# Redesigning an antibody Fv against a HIT domain-containing protein

The target is a HIT domain-containing protein from Basidiomycota.

Target sequence: MAASSASCLFCKIIKGEIPSFKLVETELSYSFLDIGALSRGHSLVIPKYHAEKLHEVPDEYLTDSMIVAKKIAVAVGCENYNILQNNGKIAHQIVPHVHFHMIPKPSESDSEGLVIGWPTQQISKEELAKLYEELKGKL

Starting Fv, with heavy (HC) and light (LC) chains each numbered sequentially: VH: QVQLVQSGAEVKKPGASVKVSCKAFGYTFTGYAIHWVRQAPGQGLEWVGWIQPAKGKTKYAQKFQGRVTMTRDTSISTAYMELSRLRSDDTAVYYCARLEGWEPDSGLDVWGQGTMVTVSS VL: DIQMTQSPSSVSASVGDRVTIACRASQDIYYLVNWYQQRPGKAPQLLIYAAVILESGVPSRFSGSGSGTDFTLTINSLQPEDFATYYCQQNLREPLTFGGGTKLEIK

Here is the predicted structure of the unmutated complex.
């Protein structure tokens, strides 16, 4: 039995308590059109397990998320699109239930789809090597 | 600490203009829309419009179209709202407020303290 | 424009009471409603967004419900700091519009 939260908007949508434009539903995932779409075809794929952040979702509930997102992208017919999943408020996660966005980018216009700006950081080779050694033993 | 700090109270005569500033602290200014909302004394809340600081795109409520101009200066993380051809029914507290995140289901999560604009002869 | 109608316009209640405030939209707005609290002389503060989600730091005695056109804010076990004016707001379509407010007064 997947975890659910009575106060979660997406849990209510999965249960049918709040209406949605449902797309693909599997045993593990629910998908629907985003009402506040950034572009035509903007969709959400959510695990049926309630967790705020990706690392809190049991692996089994993530096994078909990208397959469902791909199926929707094909059905929408968008050639260019983003797959985005945010974790935490400062990373712009507004609904605290893991959700994968499929966001069509139909043109270079800033008025359609995701607007991206990511300044790079200057990270030295020495700093990267230290991080690599630290992480190697944890993975 | 995330906050919005507005310029001080203004007293204006009918026909004048007012420009209210809203300085952002503690977050990436260009990543969030700034909305302007006003409240006449003893009344409810009325939406004026918004500005997206990154490119300066704006939208105004039709009621204010032609009289309001929203701008920003990204080098000092400050948004501005200018209202022209003032009349007595423009007397209100003017708030700036940040729209939380870029996800479409957001609310106005951080509000400035408000700027009282009084229009009297 | 989408009109938001709040009821009641005011309510008197005692500390410890449960209060329910209603908000009705003139058309289907799905779940795109926010609730704000405004204490006298202060700026509004976001309580609830997307009809049901508590903003960070908001006490759990506050809850939101509804979808479509009918929405409810509930305050369980009122505290002294809860005496304020409450506004709903739709964000489906510009211009963004607010309800007329509900003033919650101490009995």
């Amino acid at each position: 039995m997947a975890a659910s939260s009575a106060s979660c908007l997406f849990c209510k949508i999965i249960k049918g308590e709040i209406p949605s434009f449902k797309l693909v539903e599997t045993e593990l995932s629910y998908s629907f059109l985003d009402i506040g779409a950034l572009s035509r075809g903007h969709s959400l794929v959510i695990p049926k397990y309630h967790a705020e952040k990706l690392h809190e979702v049991p692996d089994e509930y993530l096994t078909d998320s990208m397959i469902v997102a791909k199926k929707i992208a094909v059905a929408v017919g968008c050639e260019n699109y983003n797959i985005l999943q945010n974790n935490g408020k400062i990373a712009h996660q507004i609904v605290p239930h893991v959700h994968f966005h499929m966001i069509p980018k139909p043109s270079e216009s800033d008025s359609e789809g995701l607007v991206i700006g990511w300044p790079t950081q200057q990270i030295s080779k020495e700093e990267l090597a230290k991080l690599y050694e630290e992480l190697k033993g944890k993975l | 600490q995330v906050q919005l700090v507005q310029s001080g109270a203004e007293v204006k005569k009918p026909g004048a203009s007012v420009k209210v500033s809203c300085k952002a602290f503690g977050y990436t200014f260009t990543g969030y829309a700034i909305h302007w909302v006003r409240q006449a004394p003893g009344q409810g809340l009325e939406w004026v419009g918004w500005i997206q600081p990154a490119k300066g795109k704006t939208k105004y409520a039709q009621k204010f179209q032609g009289r309001v101009t929203m701008t920003r200066d990204t080098s000092i993380s400050t948004a501005y709202m200018e209202l022209s051809r003032l009349r007595s029914d423009d007397t209100a507290v003017y708030y700036c407020a940040r729209l939380e995140g870029w996800e479409p289901d957001s609310g106005l999560d951080v509000w400035g303290q408000g700027t009282m604009v009084t229009v009297s002869s | 424009d989408i009109q938001m109608t709040q009821s009641p316009s005011s309510v008197s209640a005692s500390v410890g009471d449960r209060v329910t405030i209603a908000c009705r939209a003139s058309q289907d707005i799905y779940y795109l409603v926010n609730w704000y609290q405004q204490r006298p002389g202060k700026a509004p503060q976001l309580l609830i967004y997307a009809a049901v989600i508590l903003e960070s730091g908001v006490p759990s005695r506050f809850s939101g419900s509804g979808s479509g056109t009918d929405f409810t804010l509930t305050i369980n076990s009122l505290q002294p700091e809860d005496f304020a004016t409450y506004y709903c707001q739709q964000n489906l379509r510009e211009p963004l519009t607010f309800g007329g407010g509900t003033k919650l007064e101490i009995k």

Every structure and effect reported here comes from a model's prediction, not from measurement.

## The target's H92 and K12 patches

Step 1 is HC Y32N + LC V52Y. The HC tyrosine, in CDR-H1, rests against target H92, while the LC valine, in CDR-L2, sits against target L9 and K12. By the model's reckoning, the variant is a weaker binder than the starting design, which remains the current lead.

HC N32 only grazes H92. LC Y52 keeps the valine's partners and reaches target I18, but its neighbour LC I53 loses contact with target L9. Either the missing HC ring or the added LC bulk could be responsible.

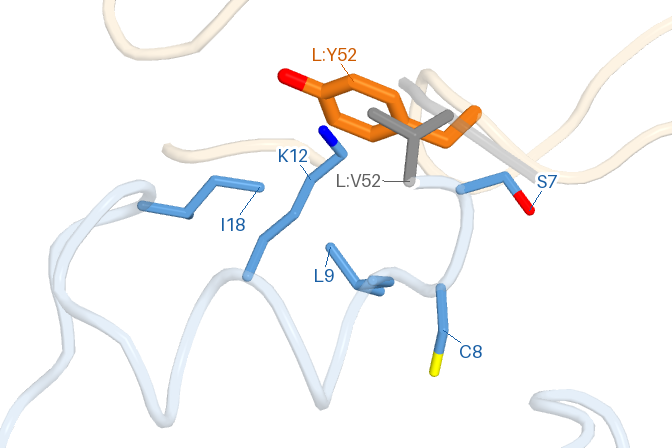
LC V52Y near target L9, K12 and I18, with the old side chain in gray, the new one in orange and target residues in blue. These views use one predicted model apiece and draw its polar contacts as dashes; the text counts only contacts that most of the models share.

## CDR-H3 and CDR-H2

Step 2 makes two changes in CDR-H3, HC E100I + HC W102F. The glutamate lies against target K89 and I94 and forms a salt bridge with the lysine. The tryptophan nestles among target L38, L84, H92, H101 and I103. Predicted affinity stands about level with that of the current lead, so neither change is kept.

HC I100 retains only I94, HC F102 retains only H92, and HC E103 loses its hydrogen bond to target H99. Meanwhile HC S106 settles against I94 and HC D109 pairs with K89, although the positive HC R98 also comes close to that lysine. The new contacts may offset some losses, but they do not fully explain the tolerance.

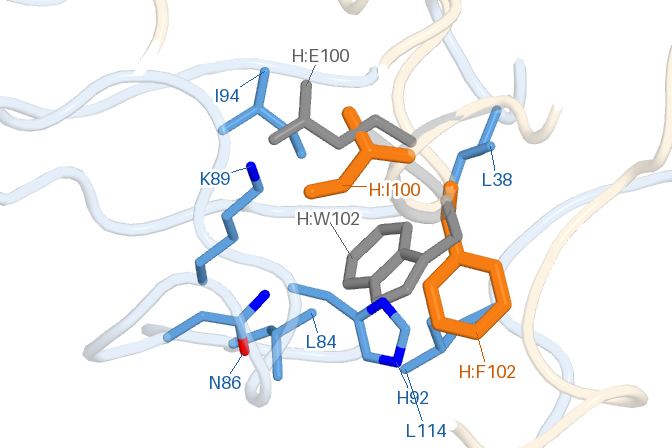
HC E100I + HC W102F among target L38, L84, K89, H92 and I94.

Step 3 is HC K57R + HC S106N. The lysine, in CDR-H2, just brushes target S111, and the serine, in CDR-H3, scarcely reaches target I94. Of the two designs, neither is predicted to be the better binder, and the current lead stays.

HC R57 makes only glancing contact with target D110 and S111, while HC N106 sits more closely against I94. Elsewhere, HC K55 leans onto D110 and HC E103 gains a hydrogen bond to target N86. Polar groups must shed water to make such contacts, which may be why they bring no net gain.

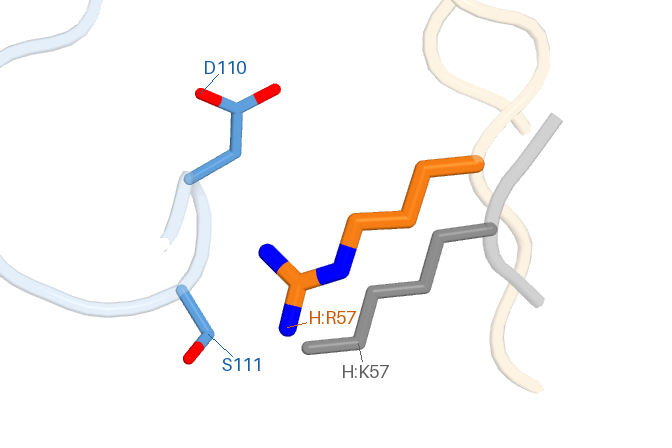
HC K57R beside target D110 and S111.

Step 4 is HC E100Q + HC P104A. The glutamate touches target I94 and pairs with target K89, and the proline, further along CDR-H3, lies against target G36. With these changes, the model expects the current lead to be outperformed as a binder. Both are carried forward.

HC Q100 keeps I94 but gives up K89, and HC A104 still meets G36. Nothing new appears, so the contacts do not explain the gain. A neutral amide may be easier to bury beside I94, or removing proline may let the loop relax, but neither change is tested alone.

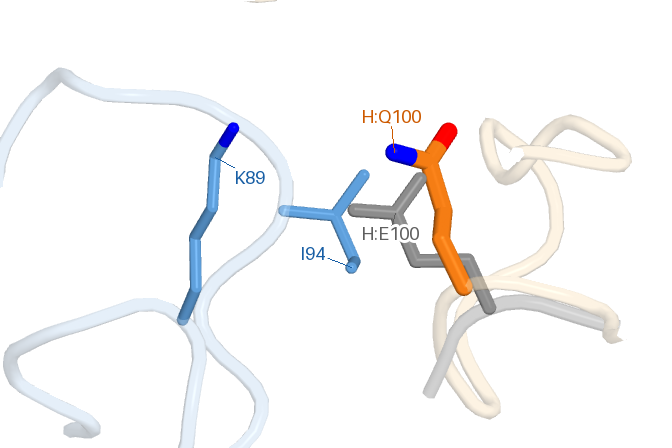
HC E100Q beside target K89 and I94.

Step 5 is HC K55R, at a CDR-H2 lysine that forms a salt bridge with target D110. The model rates the variant about as good a binder as the current lead, and the lysine stays.

HC R55 preserves the salt bridge and adds some packing against D110. The site seems content with either positive side chain.

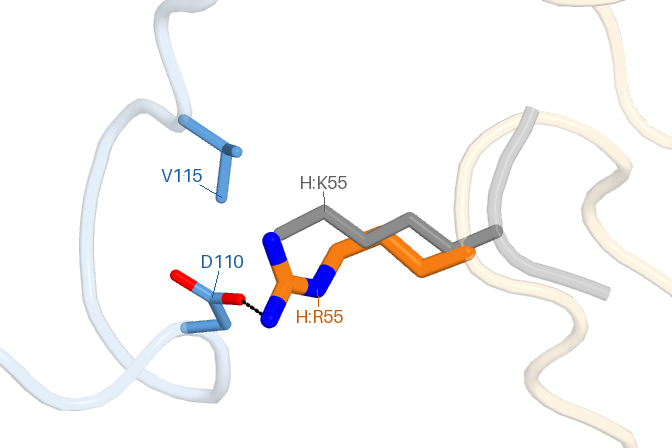
HC K55R near target D110 and V115.

## CDR-L2 and CDR-L1

Step 6 is LC I53F + LC S56A, both in CDR-L2. The isoleucine fits against target L9, V95 and P96, whereas the serine only skims target K89. Predicted affinity falls far below that of the current lead, and the pair is dropped.

LC F53 keeps the isoleucine's partners and adds target C8, and LC A56 remains at the fringe of K89. However, LC V52 loses both L9 and K12 on the target. The larger, rigid ring plausibly props the loop away from the surface, though a cost from losing the serine cannot be excluded.

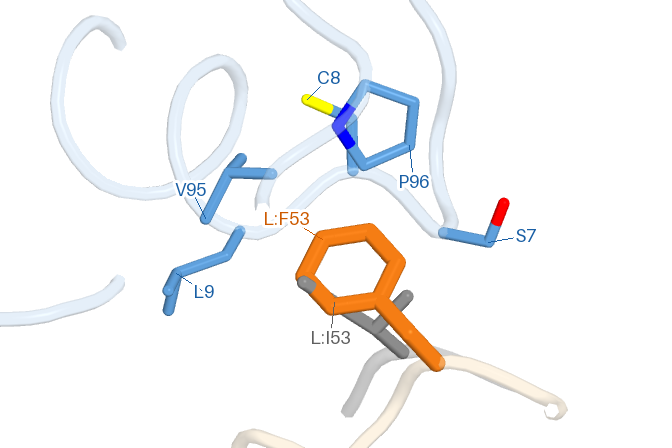
LC I53F among target C8, L9, V95 and P96.

Step 7 is LC V52D + LC S56E. The valine covers target L9 and K12, and the serine is the same one that skims target K89. Of the two designs, the current lead is by far the better predicted binder, so it is retained.

LC D52 forms a salt bridge with K12 but loses the valine's packing, and LC E56 hardly engages K89. Exchanging a hydrophobic contact for a charge beside a leucine is probably a poor trade, although the two changes cannot be separated here.

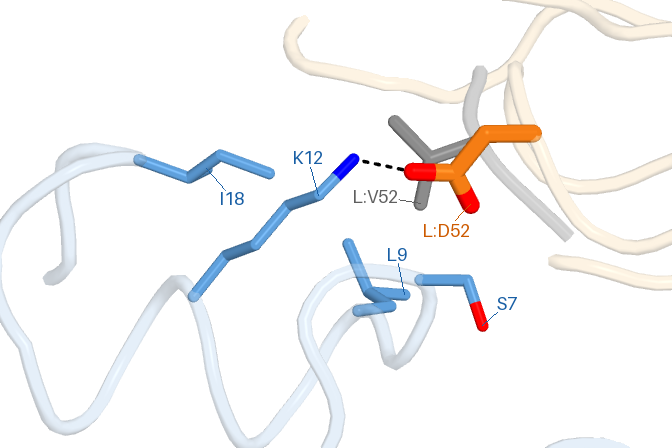
LC V52D near target S7, L9, K12 and I18.

Step 8 is LC Y30R, in CDR-L1, where the tyrosine lies against target F21 and I35. Making this change leaves the current lead a much better binder in the prediction, and the tyrosine stays.

LC R30 still touches both residues, so the difference presumably lies in the kind of contact. Phenylalanine and isoleucine offer a good surface for an aromatic ring, but no countercharge for a flexible arginine. Because this change comes alone, the loss can be assigned to it.

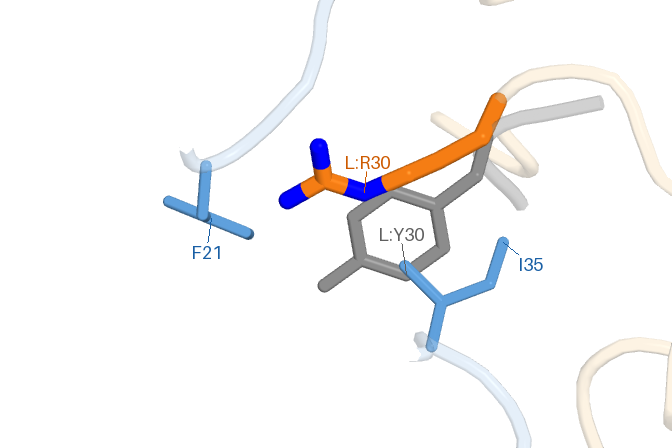
LC Y30R beside target F21 and I35.

## Around target H92, I94 and I35

Step 9 is HC Y32E + LC Y49S. The HC tyrosine rests on target H92. The LC tyrosine, a framework residue, both leans on target I94 and hydrogen-bonds to its backbone. By the model's reckoning, the variant is a far weaker binder than the current lead, and it is set aside.

HC E32 makes a hydrogen bond to H92, and HC E103 gains one to the I94 backbone, but LC S49 is left almost out of reach of I94. The new polar contacts apparently cannot replace what the tyrosines provide. Which tyrosine matters more is unresolved.

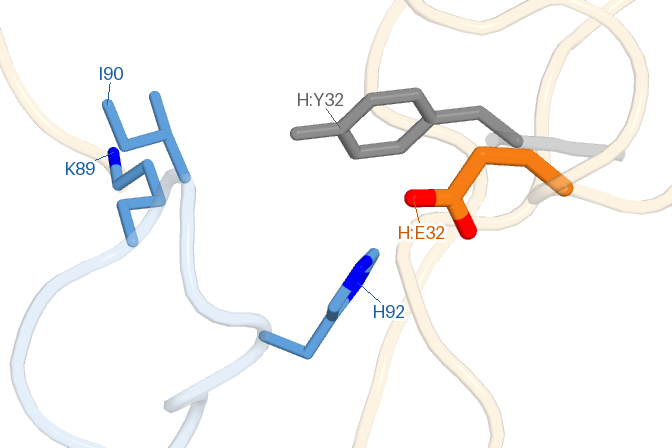
HC Y32E near target K89, I90 and H92.

Step 10 is LC L32T, at a CDR-L1 leucine in contact with target I35. Computed affinity is roughly level with that of the current lead, which keeps its leucine.

LC T32 still meets I35. Threonine's methyl group may supply all the nonpolar surface this contact needs.

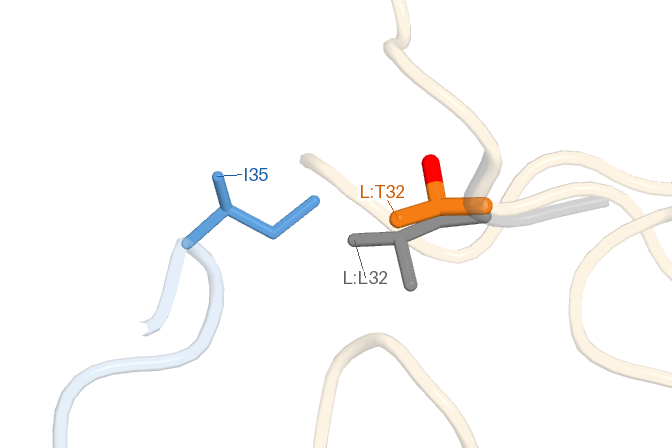
LC L32T beside target I35.

Step 11 is HC Y32I + HC S106D, replacing the tyrosine on target H92 and the serine at the edge of target I94. Between the variant and the current lead, the model favors the lead as a binder by a wide margin, and neither change is kept.

The variant cannot be placed reliably on the target, so there are no new contacts to interpret. Losing the ring and putting a charge near hydrophobic I94 are both possible causes.

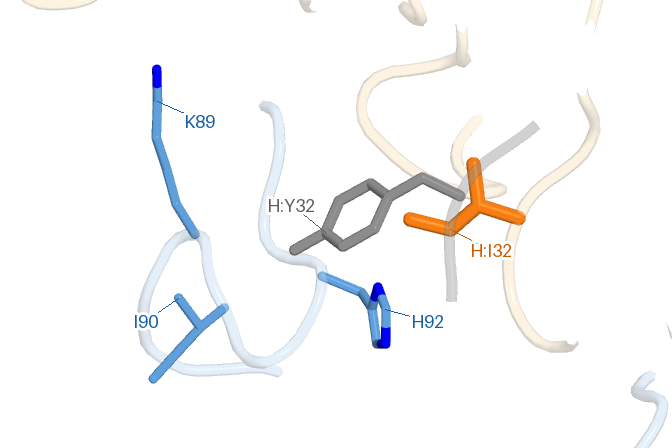
HC Y32I with target K89, I90 and H92.

## Around target V95 and K89

Step 12 is HC L99K + HC D105L, both in CDR-H3. HC L99 has no consistent contact with the target, and HC D105 lightly brushes target L9, I94 and V95. With both changes made, the current lead is expected to be roughly matched as a binder, so it stays.

HC K99 likewise finds no steady partner, while HC L105 settles onto L9, I94 and V95. LC Y31 picks up target I18, but HC Q100 loses I94. Leucine looks chemically suited to this patch, and any benefit may be cancelled by that lost contact or by the new lysine.

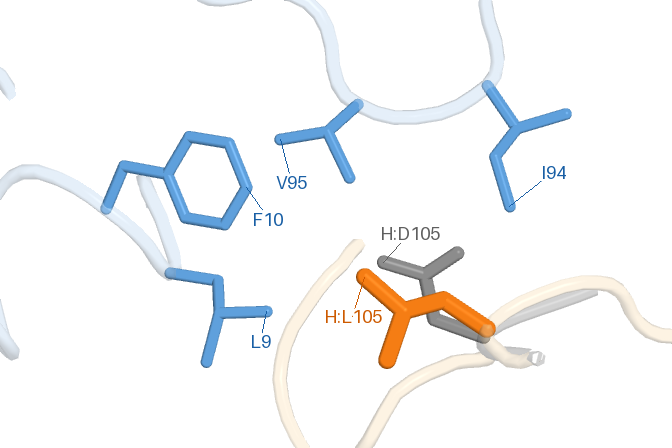
HC D105L among target L9, F10, I94 and V95.

Step 13 is LC E55D, in CDR-L2. In the current lead, this glutamate makes only marginal contact with target K89. The model judges the variant about as good a binder, and the change is not adopted.

LC D55 forms a salt bridge with K89. The glutamate makes the same bridge in the starting design, which suggests a pairing that forms and breaks easily and that either acid can supply.

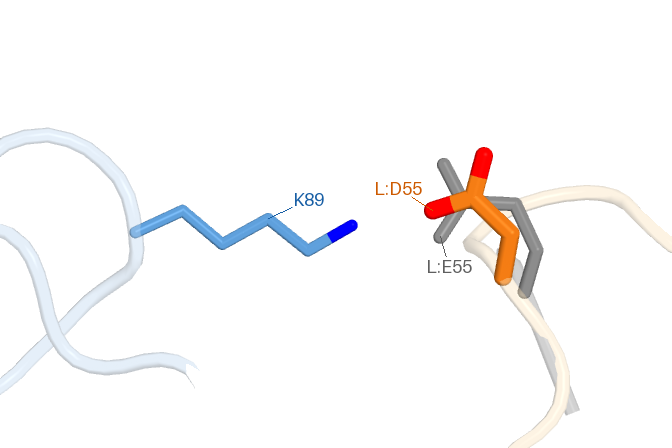
LC E55D beside target K89.

## The CDR-L1 tyrosines

Step 14 is LC Y30P + LC Y31F. The first tyrosine contacts target F21 and I35, and the second contacts target L9 and I35. Modelled affinity stands far below that of the current lead, so both tyrosines remain.

LC P30 holds on to I35 but loses F21, whereas LC F31 keeps its partners and adds target I13 and I18. Given step 8, losing the ring at LC position 30 is the likelier cause, perhaps compounded by proline's constraint on the backbone. The phenylalanine's own effect is unknown.

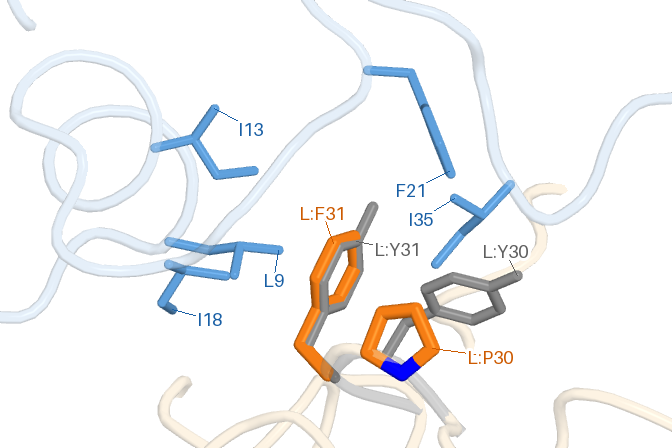
LC Y30P + LC Y31F among target L9, I13, I18, F21 and I35.

## CDR-H3 against target V95

Step 15 is HC D105T, at the aspartate that sits loosely by target L9, I94 and V95. Of the two designs, the better predicted binder is the variant, which becomes the current lead.

HC T105 tucks against V95. A compact, branched side chain probably fits this nonpolar patch better than a carboxylate does. The change also removes a negative charge that lies near target D34 in the starting design. Charge removal may not be enough, though, since the leucine of step 12 brings no gain alongside HC L99K.

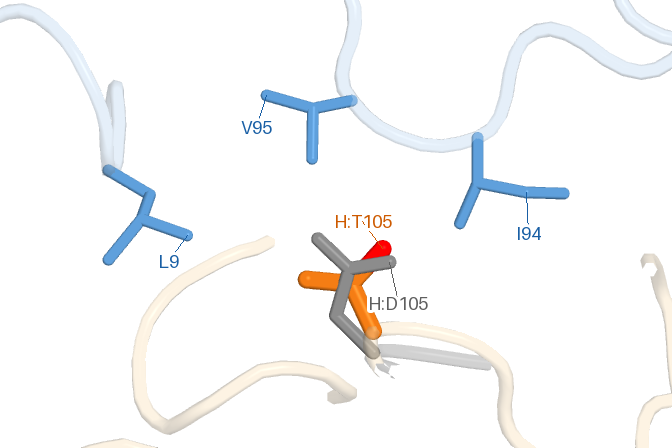
HC D105T beside target L9, I94 and V95.

Step 16 is HC T105N, replacing the threonine that now rests on target V95. If this change is made, the current lead is predicted to remain the better binder, so the threonine is kept.

HC N105 still touches V95, and LC Y31 gains target I18, so the contacts alone do not account for the drop. Asparagine is also neutral, but presents a polar amide where threonine offers a methyl group. That suggests shape and nonpolar surface matter here beyond charge.

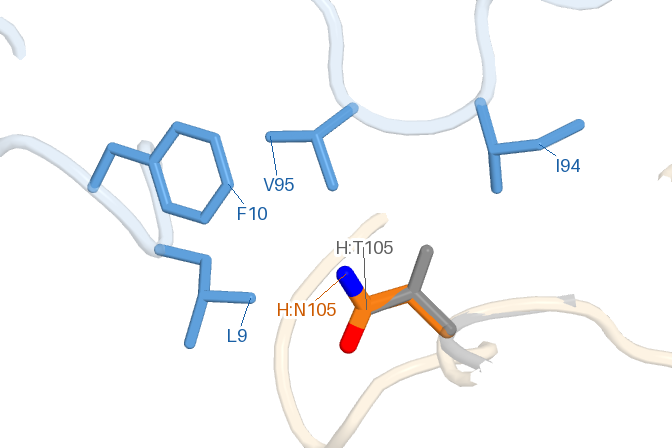
HC T105N among target L9, F10, I94 and V95.

## The whole interface

The best design overall carries HC E100Q + HC P104A + HC D105T, with the LC unchanged. It is predicted to bind far better than the starting design, although confidence in its modelled interface is only moderate.

Final sequence: VH: QVQLVQSGAEVKKPGASVKVSCKAFGYTFTGYAIHWVRQAPGQGLEWVGWIQPAKGKTKYAQKFQGRVTMTRDTSISTAYMELSRLRSDDTAVYYCARLQGWEATSGLDVWGQGTMVTVSS VL: DIQMTQSPSSVSASVGDRVTIACRASQDIYYLVNWYQQRPGKAPQLLIYAAVILESGVPSRFSGSGSGTDFTLTINSLQPEDFATYYCQQNLREPLTFGGGTKLEIK

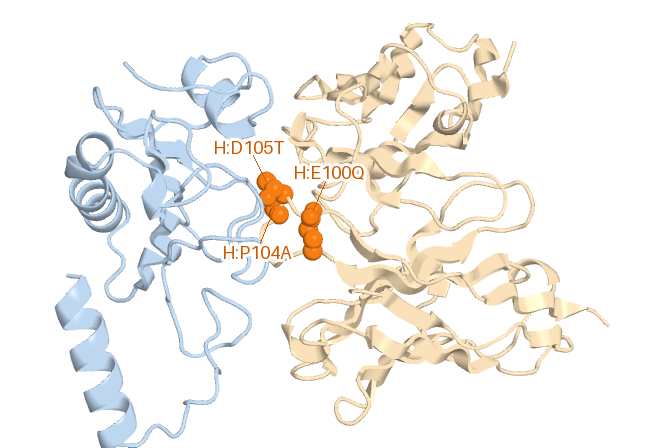
The final complex, with the target in pale blue, the binder in pale orange and the side chains that differ from the start as orange spheres.

The predictions favor a binder that covers the target's hydrophobic patches with well-fitted, uncharged side chains. The clearest case is the aromatic LC Y30 against target F21 and I35, flanked by LC Y31 and by leucine or threonine at LC position 32. Paired changes suggest, less directly, keeping the aliphatic LC V52 and LC I53 around target L9, LC Y49 on target I94, and HC Y32 on target H92.

In CDR-H3, the predictions favor HC Q100 together with HC A104, and the small, branched HC T105 against target V95. HC E103 supplies hydrogen bonds to target H99, H101 and the I94 backbone, but is never varied. HC W102 makes broad contact, though phenylalanine is tolerated there alongside HC E100I. The salt bridges are permissive, with lysine or arginine serving at HC position 55 and either acid at LC position 55.

The changes to avoid, on this evidence, are removing the tyrosines at LC positions 30 and 49 or HC position 32, adding bulk or charge to the aliphatic pair in CDR-L2, and placing an acid or amide at HC position 105. An extra hydrogen bond or salt bridge is not in itself enough to improve predicted binding to this target.